# A helical minibinder against a luciferase domain-containing protein

The target is a luciferase domain-containing protein from Streptomycetaceae: MNAARRAMEQLQTWPDLTGAPASCGTGLALQVDQCEIVHFHDDRSADLHLTVLAIRHLAAELERSTAIRVLSSSPWVTVRLDCATDADVLLSLTSVALQAHSARSGTGSSPQPPCNLHRVTIRKGQGG

The starting binder has 88 residues: QTYEEYIKMFIEQQKKFLKRFEALKKKKKEEDEEEEEELEEELEDMKKVMREMAKELKKAKSPEEIEEVMIEFMKVFLKMYPKFQRRR

Predicted complex (target, then binder):
Amino acid sequence: MNAARRAMEQLQTWPDLTGAPASCGTGLALQVDQCEIVHFHDDRSADLHLTVLAIRHLAAELERSTAIRVLSSSPWVTVRLDCATDADVLLSLTSVALQAHSARSGTGSSPQPPCNLHRVTIRKGQGG
Amino acid sequence: QTYEEYIKMFIEQQKKFLKRFEALKKKKKEEDEEEEEELEEELEDMKKVMREMAKELKKAKSPEEIEEVMIEFMKVFLKMYPKFQRRR
């Protein structure tokens, strides 16, 4: 079983996370109360809604990893899932994301920002 | 759902990462004694960090404080993560 499927199966056992077709039109989303937290577009990576604040606090450490892509002005990070350790890191970051979203629960009226899928398909400079 | 569940998931993942680090150290024992010694020091640091995290999480009184603690300890694990990526 590859790392992405393992991560997806493990995350689906977490309380509050439910599966649904990703709002971007590709793949599976895991969500809490209609807030998408993780997108699995393929078997090799995941997009995680880590939040702008958490990304800023972790920026130096995220940028040092070759498996994690941070795109400017995106609250999502893209995690490549090549091995079991990558999946463990995704799950750890997902728990951080869940805590971050929960800490701000009480106002969920803002539209969700788009995941990184559309940013990755644009090859002229700004996309990742 | 409770914040304790997110904390439990975070701690569980850090324990898995610790086990992978122990396996990496064991693999390096036969290959490079200097690197194995460095990994042992980092492993002991991780164990200290895990104990400190548990204490700080018990002190945290708000969802925002819990988030801050989890982020601080996530930095530690992200600093160790490249050790598993060096072939790239």

The site is mostly helical. The binder's first and third helices lie along the target helix that runs from Ala84 to Arg104, and the third also reaches target Leu58, Glu61 and the loop around Ser65. All structures and binding effects here are model predictions, not experimental findings.

Each candidate is built from, and compared with, the best design so far, called the incumbent. The residues being changed always belong to the binder.

## The third helix near target Asp86

Candidate 1 changes Leu78 to Val, Tyr81 to Phe and Phe84 to Tyr. Leu78 touches target Glu61 and Leu62, and Phe84 touches Thr85. Tyr81 hydrogen-bonds to target Asp86 amid Ser65, Ala67, Ile68, Thr85 and Val89. The modelled interface deteriorates sharply. Tyr84 keeps its partner, but Val78 loses target Leu62 and Phe81 retains only Val89. The missing hydroxyl and shorter side chain may both matter.

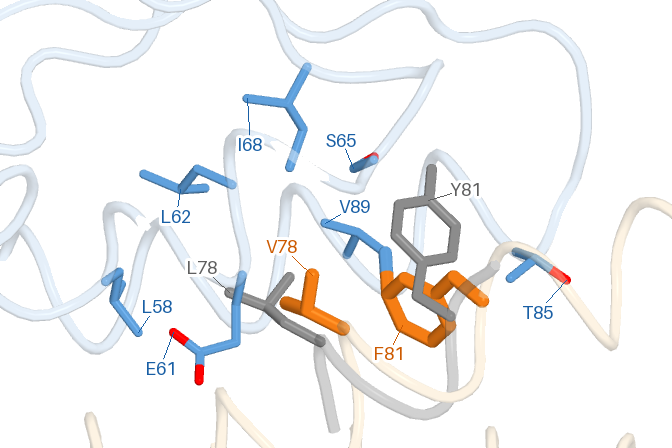
Tyr81 to Phe and Leu78 to Val near target Glu61, Leu62 and Val89, with old side chains gray, new ones orange and target residues blue. These views use one predicted model apiece and draw its polar contacts as dashes; the text counts only contacts that most of the models share.

## The first helix around target Asp88

Candidate 2 changes Lys16 to Gln and Arg20 to Tyr. Lys16 grazes target Gln10 and Asp88, while Arg20 rests against Ala84 and Thr85 and forms a salt bridge with Asp88. This is a poorer predicted binder. Gln16 makes no lasting contact, and Tyr20 offers target Asp88 a hydrogen bond, probably a weak substitute for an opposite charge.

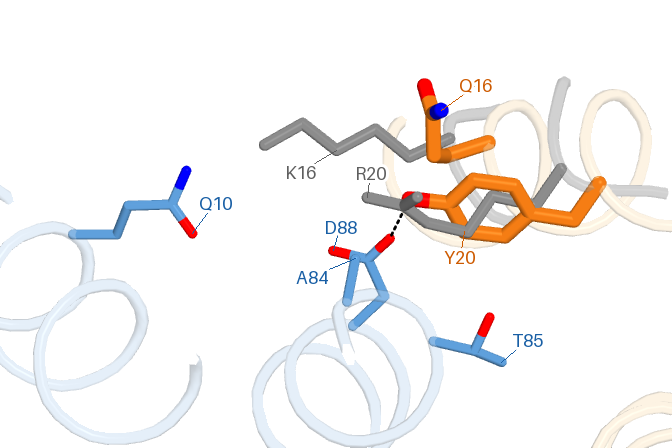
Arg20 to Tyr and Lys16 to Gln beside target Gln10, Thr85 and Asp88.

Candidate 3 changes Gln13, which lies against target Leu91 and Ser92, to Leu, and the peripheral Lys16 to Glu. The pair is predicted to diminish binding. Leu13 trades target Ser92 for Trp14. Glu16 finds no partner, and its negative charge may be unwelcome near target Asp88.

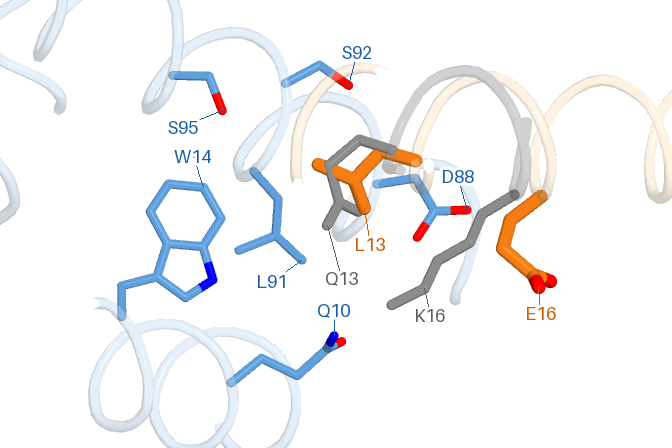
Gln13 to Leu and Lys16 to Glu near target Trp14, Asp88, Leu91 and Ser92.

Candidate 4 changes Arg20 to Gln and Glu67 to Arg. The old residues form salt bridges with target Asp88 and Arg104, respectively. The modelled interface deteriorates. Gln20 hydrogen-bonds to target Thr85 and Asp88, and Arg67 lies against Gln99 and Ala100. Both salt bridges are gone, and either loss could be responsible.

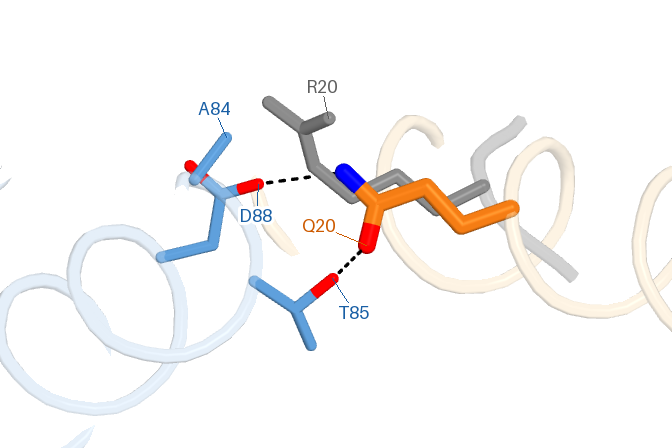
Arg20 to Gln beside target Ala84, Thr85 and Asp88.

## The binder's C-terminal end

Candidate 5 changes Pro82, which brushes target Arg64, to Ile, and Gln85, which hydrogen-bonds to target Ser65, to Arg. Together they are predicted to boost binding, and this design becomes the incumbent. Ile82 settles against target Arg64 and Ser65. Arg85 forms salt bridges with target Asp82 and Asp86, apparently tolerating nearby Arg80. Charge pairing could explain the gain, as could removing a helix-disrupting proline.

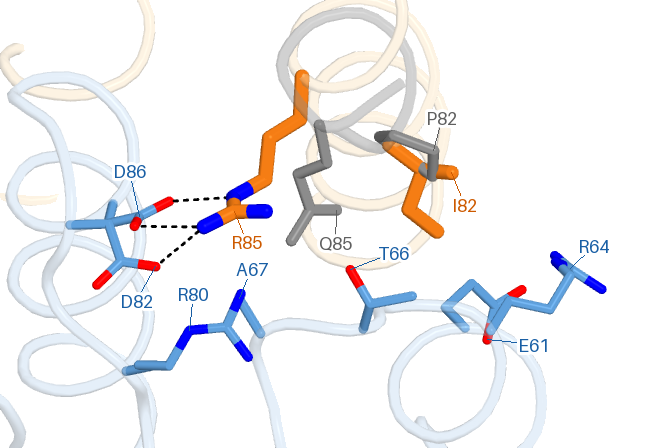
Gln85 to Arg and Pro82 to Ile near target Arg64, Arg80, Asp82 and Asp86.

## Along the first helix

Candidate 6 changes Lys16 to Arg and Arg20 to Phe, at the fringe contact and the salt bridge with target Asp88, respectively. The result is a poorer predicted binder. Arg16 takes over the bridge but sits near the like charge of target Arg6, while Phe20 only skims Thr85. Relocating the bridge seems not to replace everything Arg20 supplies.

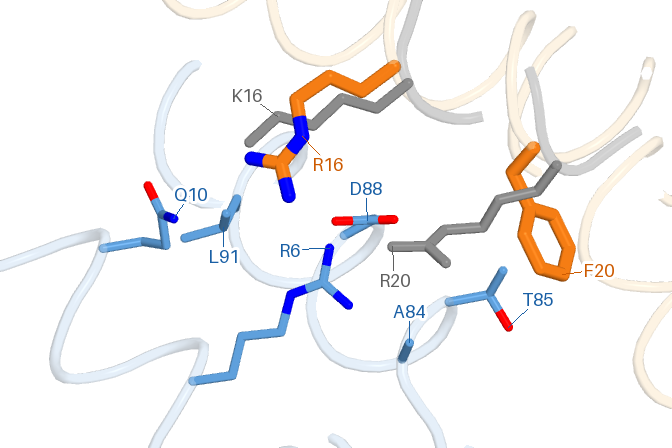
Arg20 to Phe and Lys16 to Arg near target Arg6, Thr85 and Asp88.

Candidate 7 repeats Lys16 to Arg and Arg20 to Phe and adds Leu24 to His, at a position with no regular target contact. Against the incumbent, the modelled interface deteriorates. His24 also stays clear of the target. Arg16 bridges to target Asp88 without the Arg6 encounter, which points toward losing Arg20 as the shared problem.

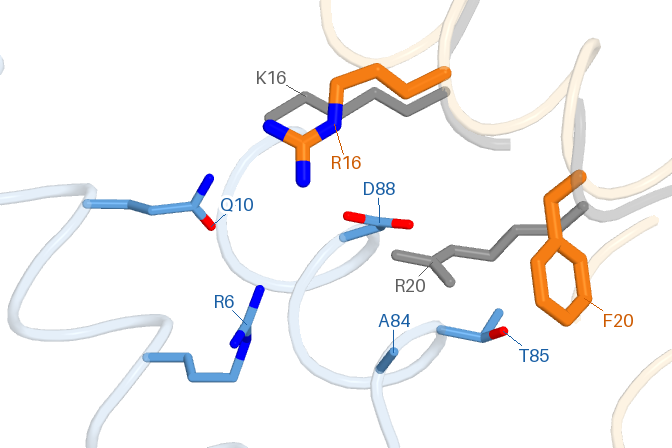
Arg20 to Phe and Lys16 to Arg beside target Ala84, Thr85 and Asp88.

Candidate 8 changes Tyr6 to His, Gln13 to Trp and Arg88 to Met. In the incumbent, Tyr6 touches target Leu98 and Gln99, Gln13 touches Leu91 and Ser92, and Arg88 touches Cys83. This is a better predicted binder and the new incumbent. His6 adds hydrogen bonds to target Asp16 and Gln99, Trp13 extends to target Gln10 and Asp88, and Met88 keeps its partner. The polar contacts and the broad indole ring are both plausible contributors.

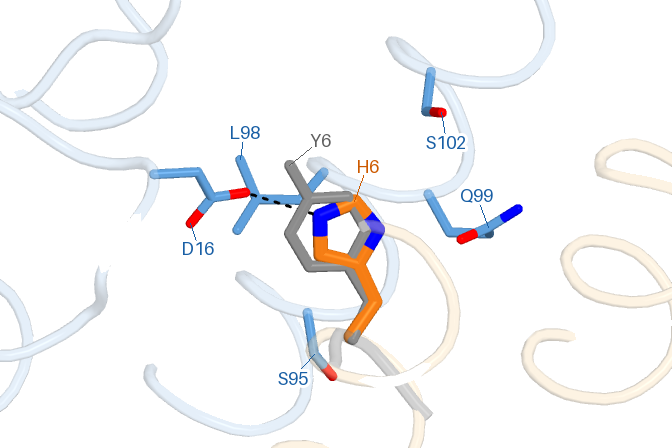
Tyr6 to His near target Asp16, Leu98 and Gln99.

## The center and the patch around target Thr85

Candidate 9 changes Arg20, the partner of target Asp88, to Phe, and Met74 to Ala. Met74 nestles among target Leu58, Ser92, Leu93 and Val96. These changes are predicted to diminish binding. Ala74 reaches only target Leu58, probably leaving a hydrophobic gap, but the salt bridge disappears too, so the cost cannot be divided.

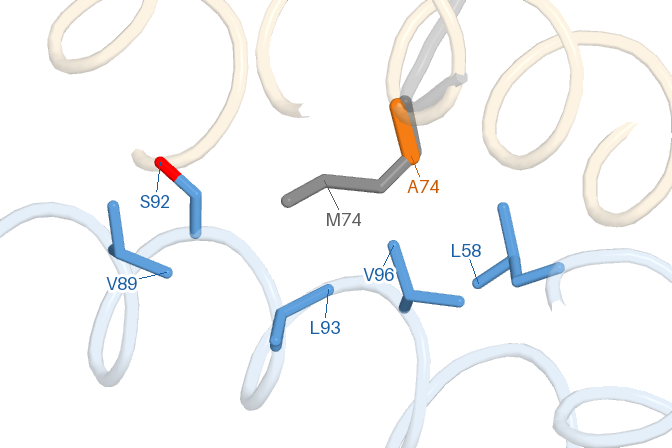
Met74 to Ala among target Leu58, Ser92, Leu93 and Val96.

Candidate 10 changes Phe17, which leans on target Thr85, to Ala, and the noncontacting Leu24 to His. The modelled interface deteriorates greatly. Ala17 touches target Asp88 instead, His24 remains unengaged, and binder Phe84 also loses target Thr85. The Phe17 ring may organize this patch, although effects on the binder's own fold are possible.

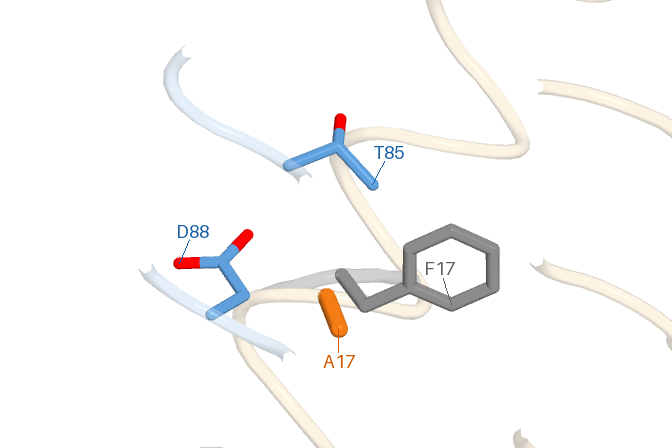
Phe17 to Ala beside target Thr85 and Asp88.

Candidate 11 changes Tyr81 to Leu and Ile82 to His. Tyr81 hydrogen-bonds to target Asp86 and touches Thr85 and Val89, while Ile82 meets Arg64 and Ser65. The design is a much poorer predicted binder. Leu81 keeps target Thr85 and Val89 and gains Asp88, but its side chain cannot hydrogen-bond, and His82 only brushes the target. As in candidate 1, losing the hydroxyl is a likely cost.

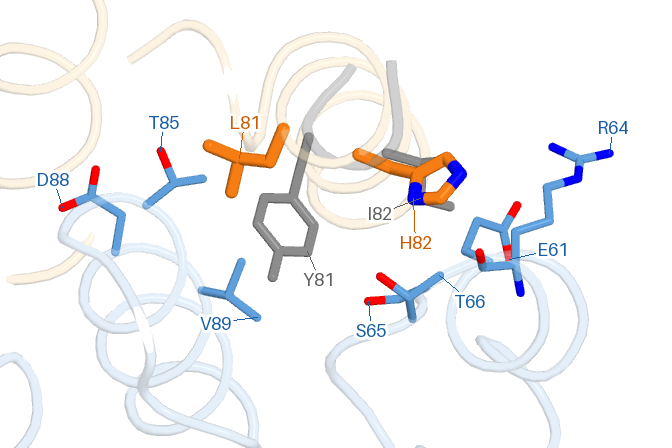
Tyr81 to Leu and Ile82 to His near target Arg64, Ser65, Thr85 and Val89.

Candidate 12 changes His6 to Gln, Phe17 to Ala and Tyr81 to Leu. His6 hydrogen-bonds to target Asp16 and Gln99, Phe17 covers Thr85, and Tyr81 bonds to Asp86. The combination is predicted to diminish binding severely. Gln6 and Ala17 make only glancing contact, and Leu81 sits against target Asp88 and Val89. Several anchors seem to loosen at once.

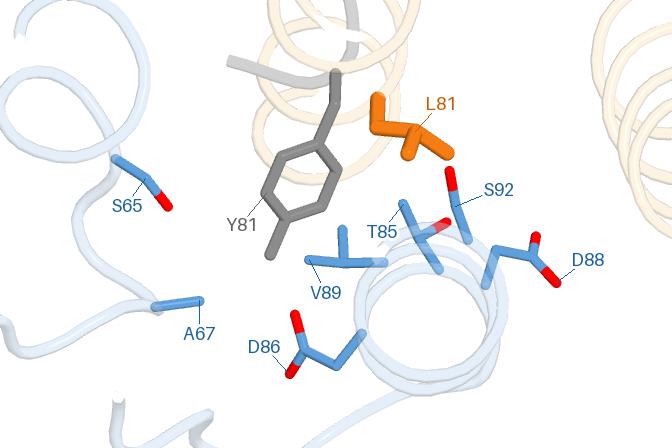
Tyr81 to Leu near target Thr85, Asp86, Asp88 and Val89.

## Both helices along the target's 88–99 stretch

Candidate 13 changes Gln1 to Met, Trp13 to Asn and Ile71 to Val. Gln1 lies off the interface, Trp13 spans target Gln10, Asp88, Leu91 and Ser92, and Ile71 meets Ala54, His57 and Leu58. The modelled interface deteriorates. Met1 stays free. Asn13 hydrogen-bonds to target Ser92 and the Asp88 backbone but loses Gln10, while Val71 loses target Ala54. The new bonds apparently cannot make up for the smaller surfaces.

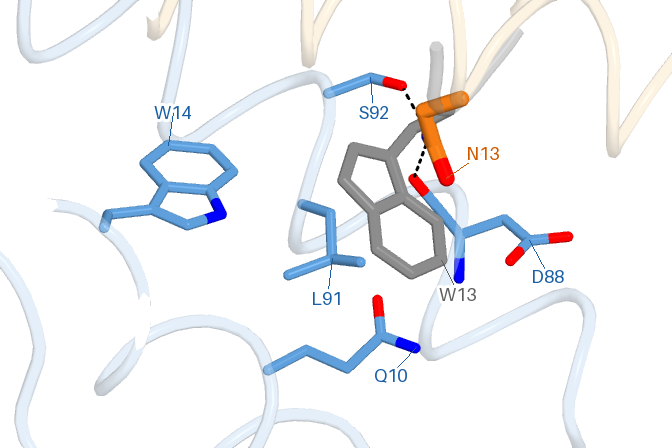
Trp13 to Asn near target Gln10, Asp88, Leu91 and Ser92.

Candidate 14 changes Arg20 to Phe, Met70 to Val and Lys79 to Leu. Arg20 pairs with target Asp88, Met70 stretches across Ser95, Val96 and Gln99, and Lys79 touches Glu61. This is a far poorer predicted binder. Phe20 loses the bridge, Val70 retains only target Val96, and Leu79 adds target Arg64 but removes a positive charge beside Glu61. The larger drop than in other Phe20 candidates suggests a further cost at position 70 or 79.

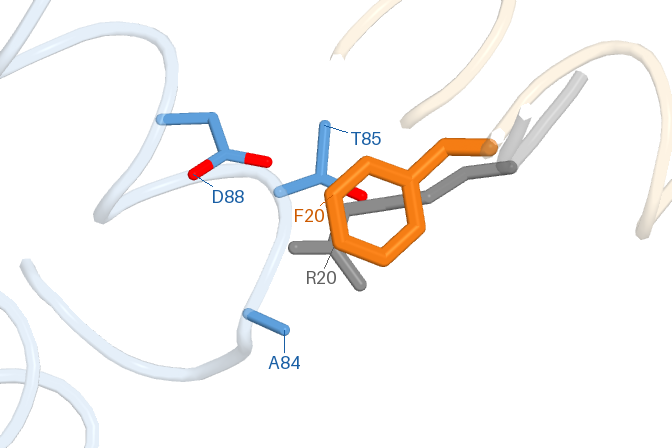
Arg20 to Phe near target Ala84, Thr85 and Asp88.

Candidate 15 changes Glu64, in faint contact with target Ala103, to Gln, and Phe77, which lies on target Val89 and Ser92, to Leu. The pair is predicted to diminish binding. Gln64 stays peripheral, while Leu77 loses target Val89 and hardly reaches Ser92, making the smaller side chain the likelier cause.

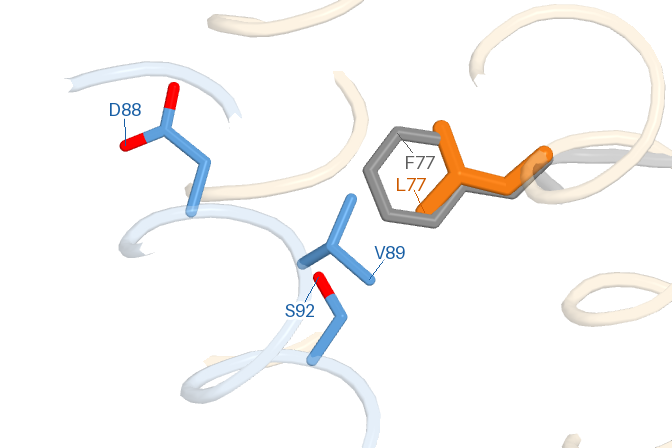
Phe77 to Leu beside target Asp88, Val89 and Ser92.

Candidate 16 changes Phe17 to Ala, Arg51 to Lys and Phe84 to Tyr. Both phenylalanines touch target Thr85, while Arg51, in the second helix, is off the interface. The modelled interface deteriorates. Tyr84 keeps its contact, Lys51 makes none, and Ala17 merely grazes target Asp88. The missing Phe17 ring is again the main suspect, though the contacts do not explain why the drop is smaller than in candidate 10.

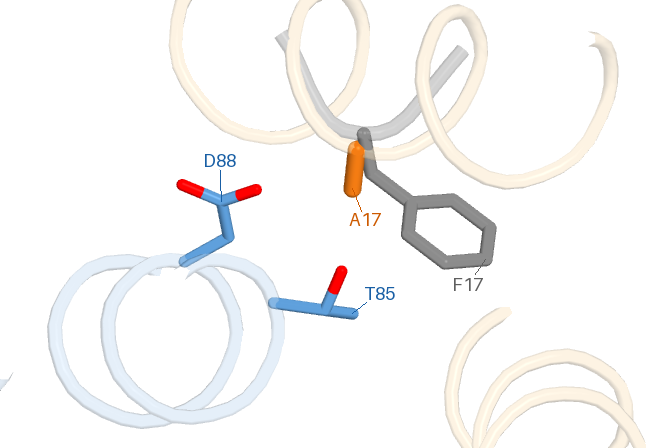
Phe17 to Ala near target Thr85 and Asp88.

Candidate 17 changes Phe77, against target Val89 and Ser92, to Met, and Phe84, against target Thr85, to Leu. It is a poorer predicted binder. Both replacements keep the same partners, so their contacts offer no explanation. Flat, rigid rings may fit better here, and binder His6 also loses its bond to target Asp16.

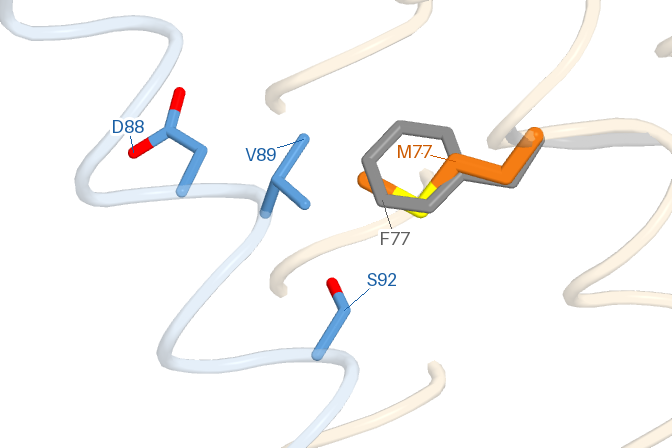
Phe77 to Met beside target Val89 and Ser92.

## What the target asks of a binder

The best design overall is candidate 8, which carries Tyr6 to His, Gln13 to Trp, Pro82 to Ile, Gln85 to Arg and Arg88 to Met: QTYEEHIKMFIEWQKKFLKRFEALKKKKKEEDEEEEEELEEELEDMKKVMREMAKELKKAKSPEEIEEVMIEFMKVFLKMYIKFRRRM

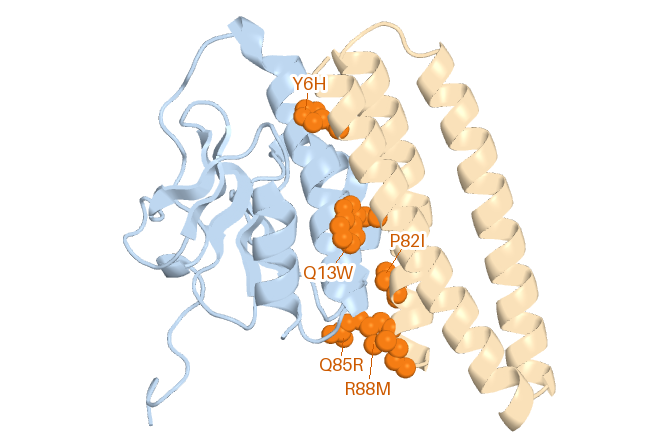
The final complex, with the target pale blue, the binder pale orange and side chains that differ from the start as orange spheres.

Every candidate combines changes, so preferences at single positions are inferences. The predictions favor meeting the target's acidic patch with binder Arg20 at Asp88, Arg85 at Asp82 and Asp86, and the Tyr81 hydroxyl at Asp86. Elsewhere they favor binder Glu67 opposite target Arg104, and a hydrogen-bonding His6 between target Asp16 and Gln99.

Between these polar anchors, the predictions favor bulk in the binder: aromatic rings at 13, 17, 77 and probably 84, methionines at 70 and 74 over target Val96, and full-sized aliphatic side chains at 71, 78 and 82. They disfavor shrinking these residues, removing the Tyr81 hydroxyl, or replacing Arg20 with a neutral side chain, even one that still hydrogen-bonds.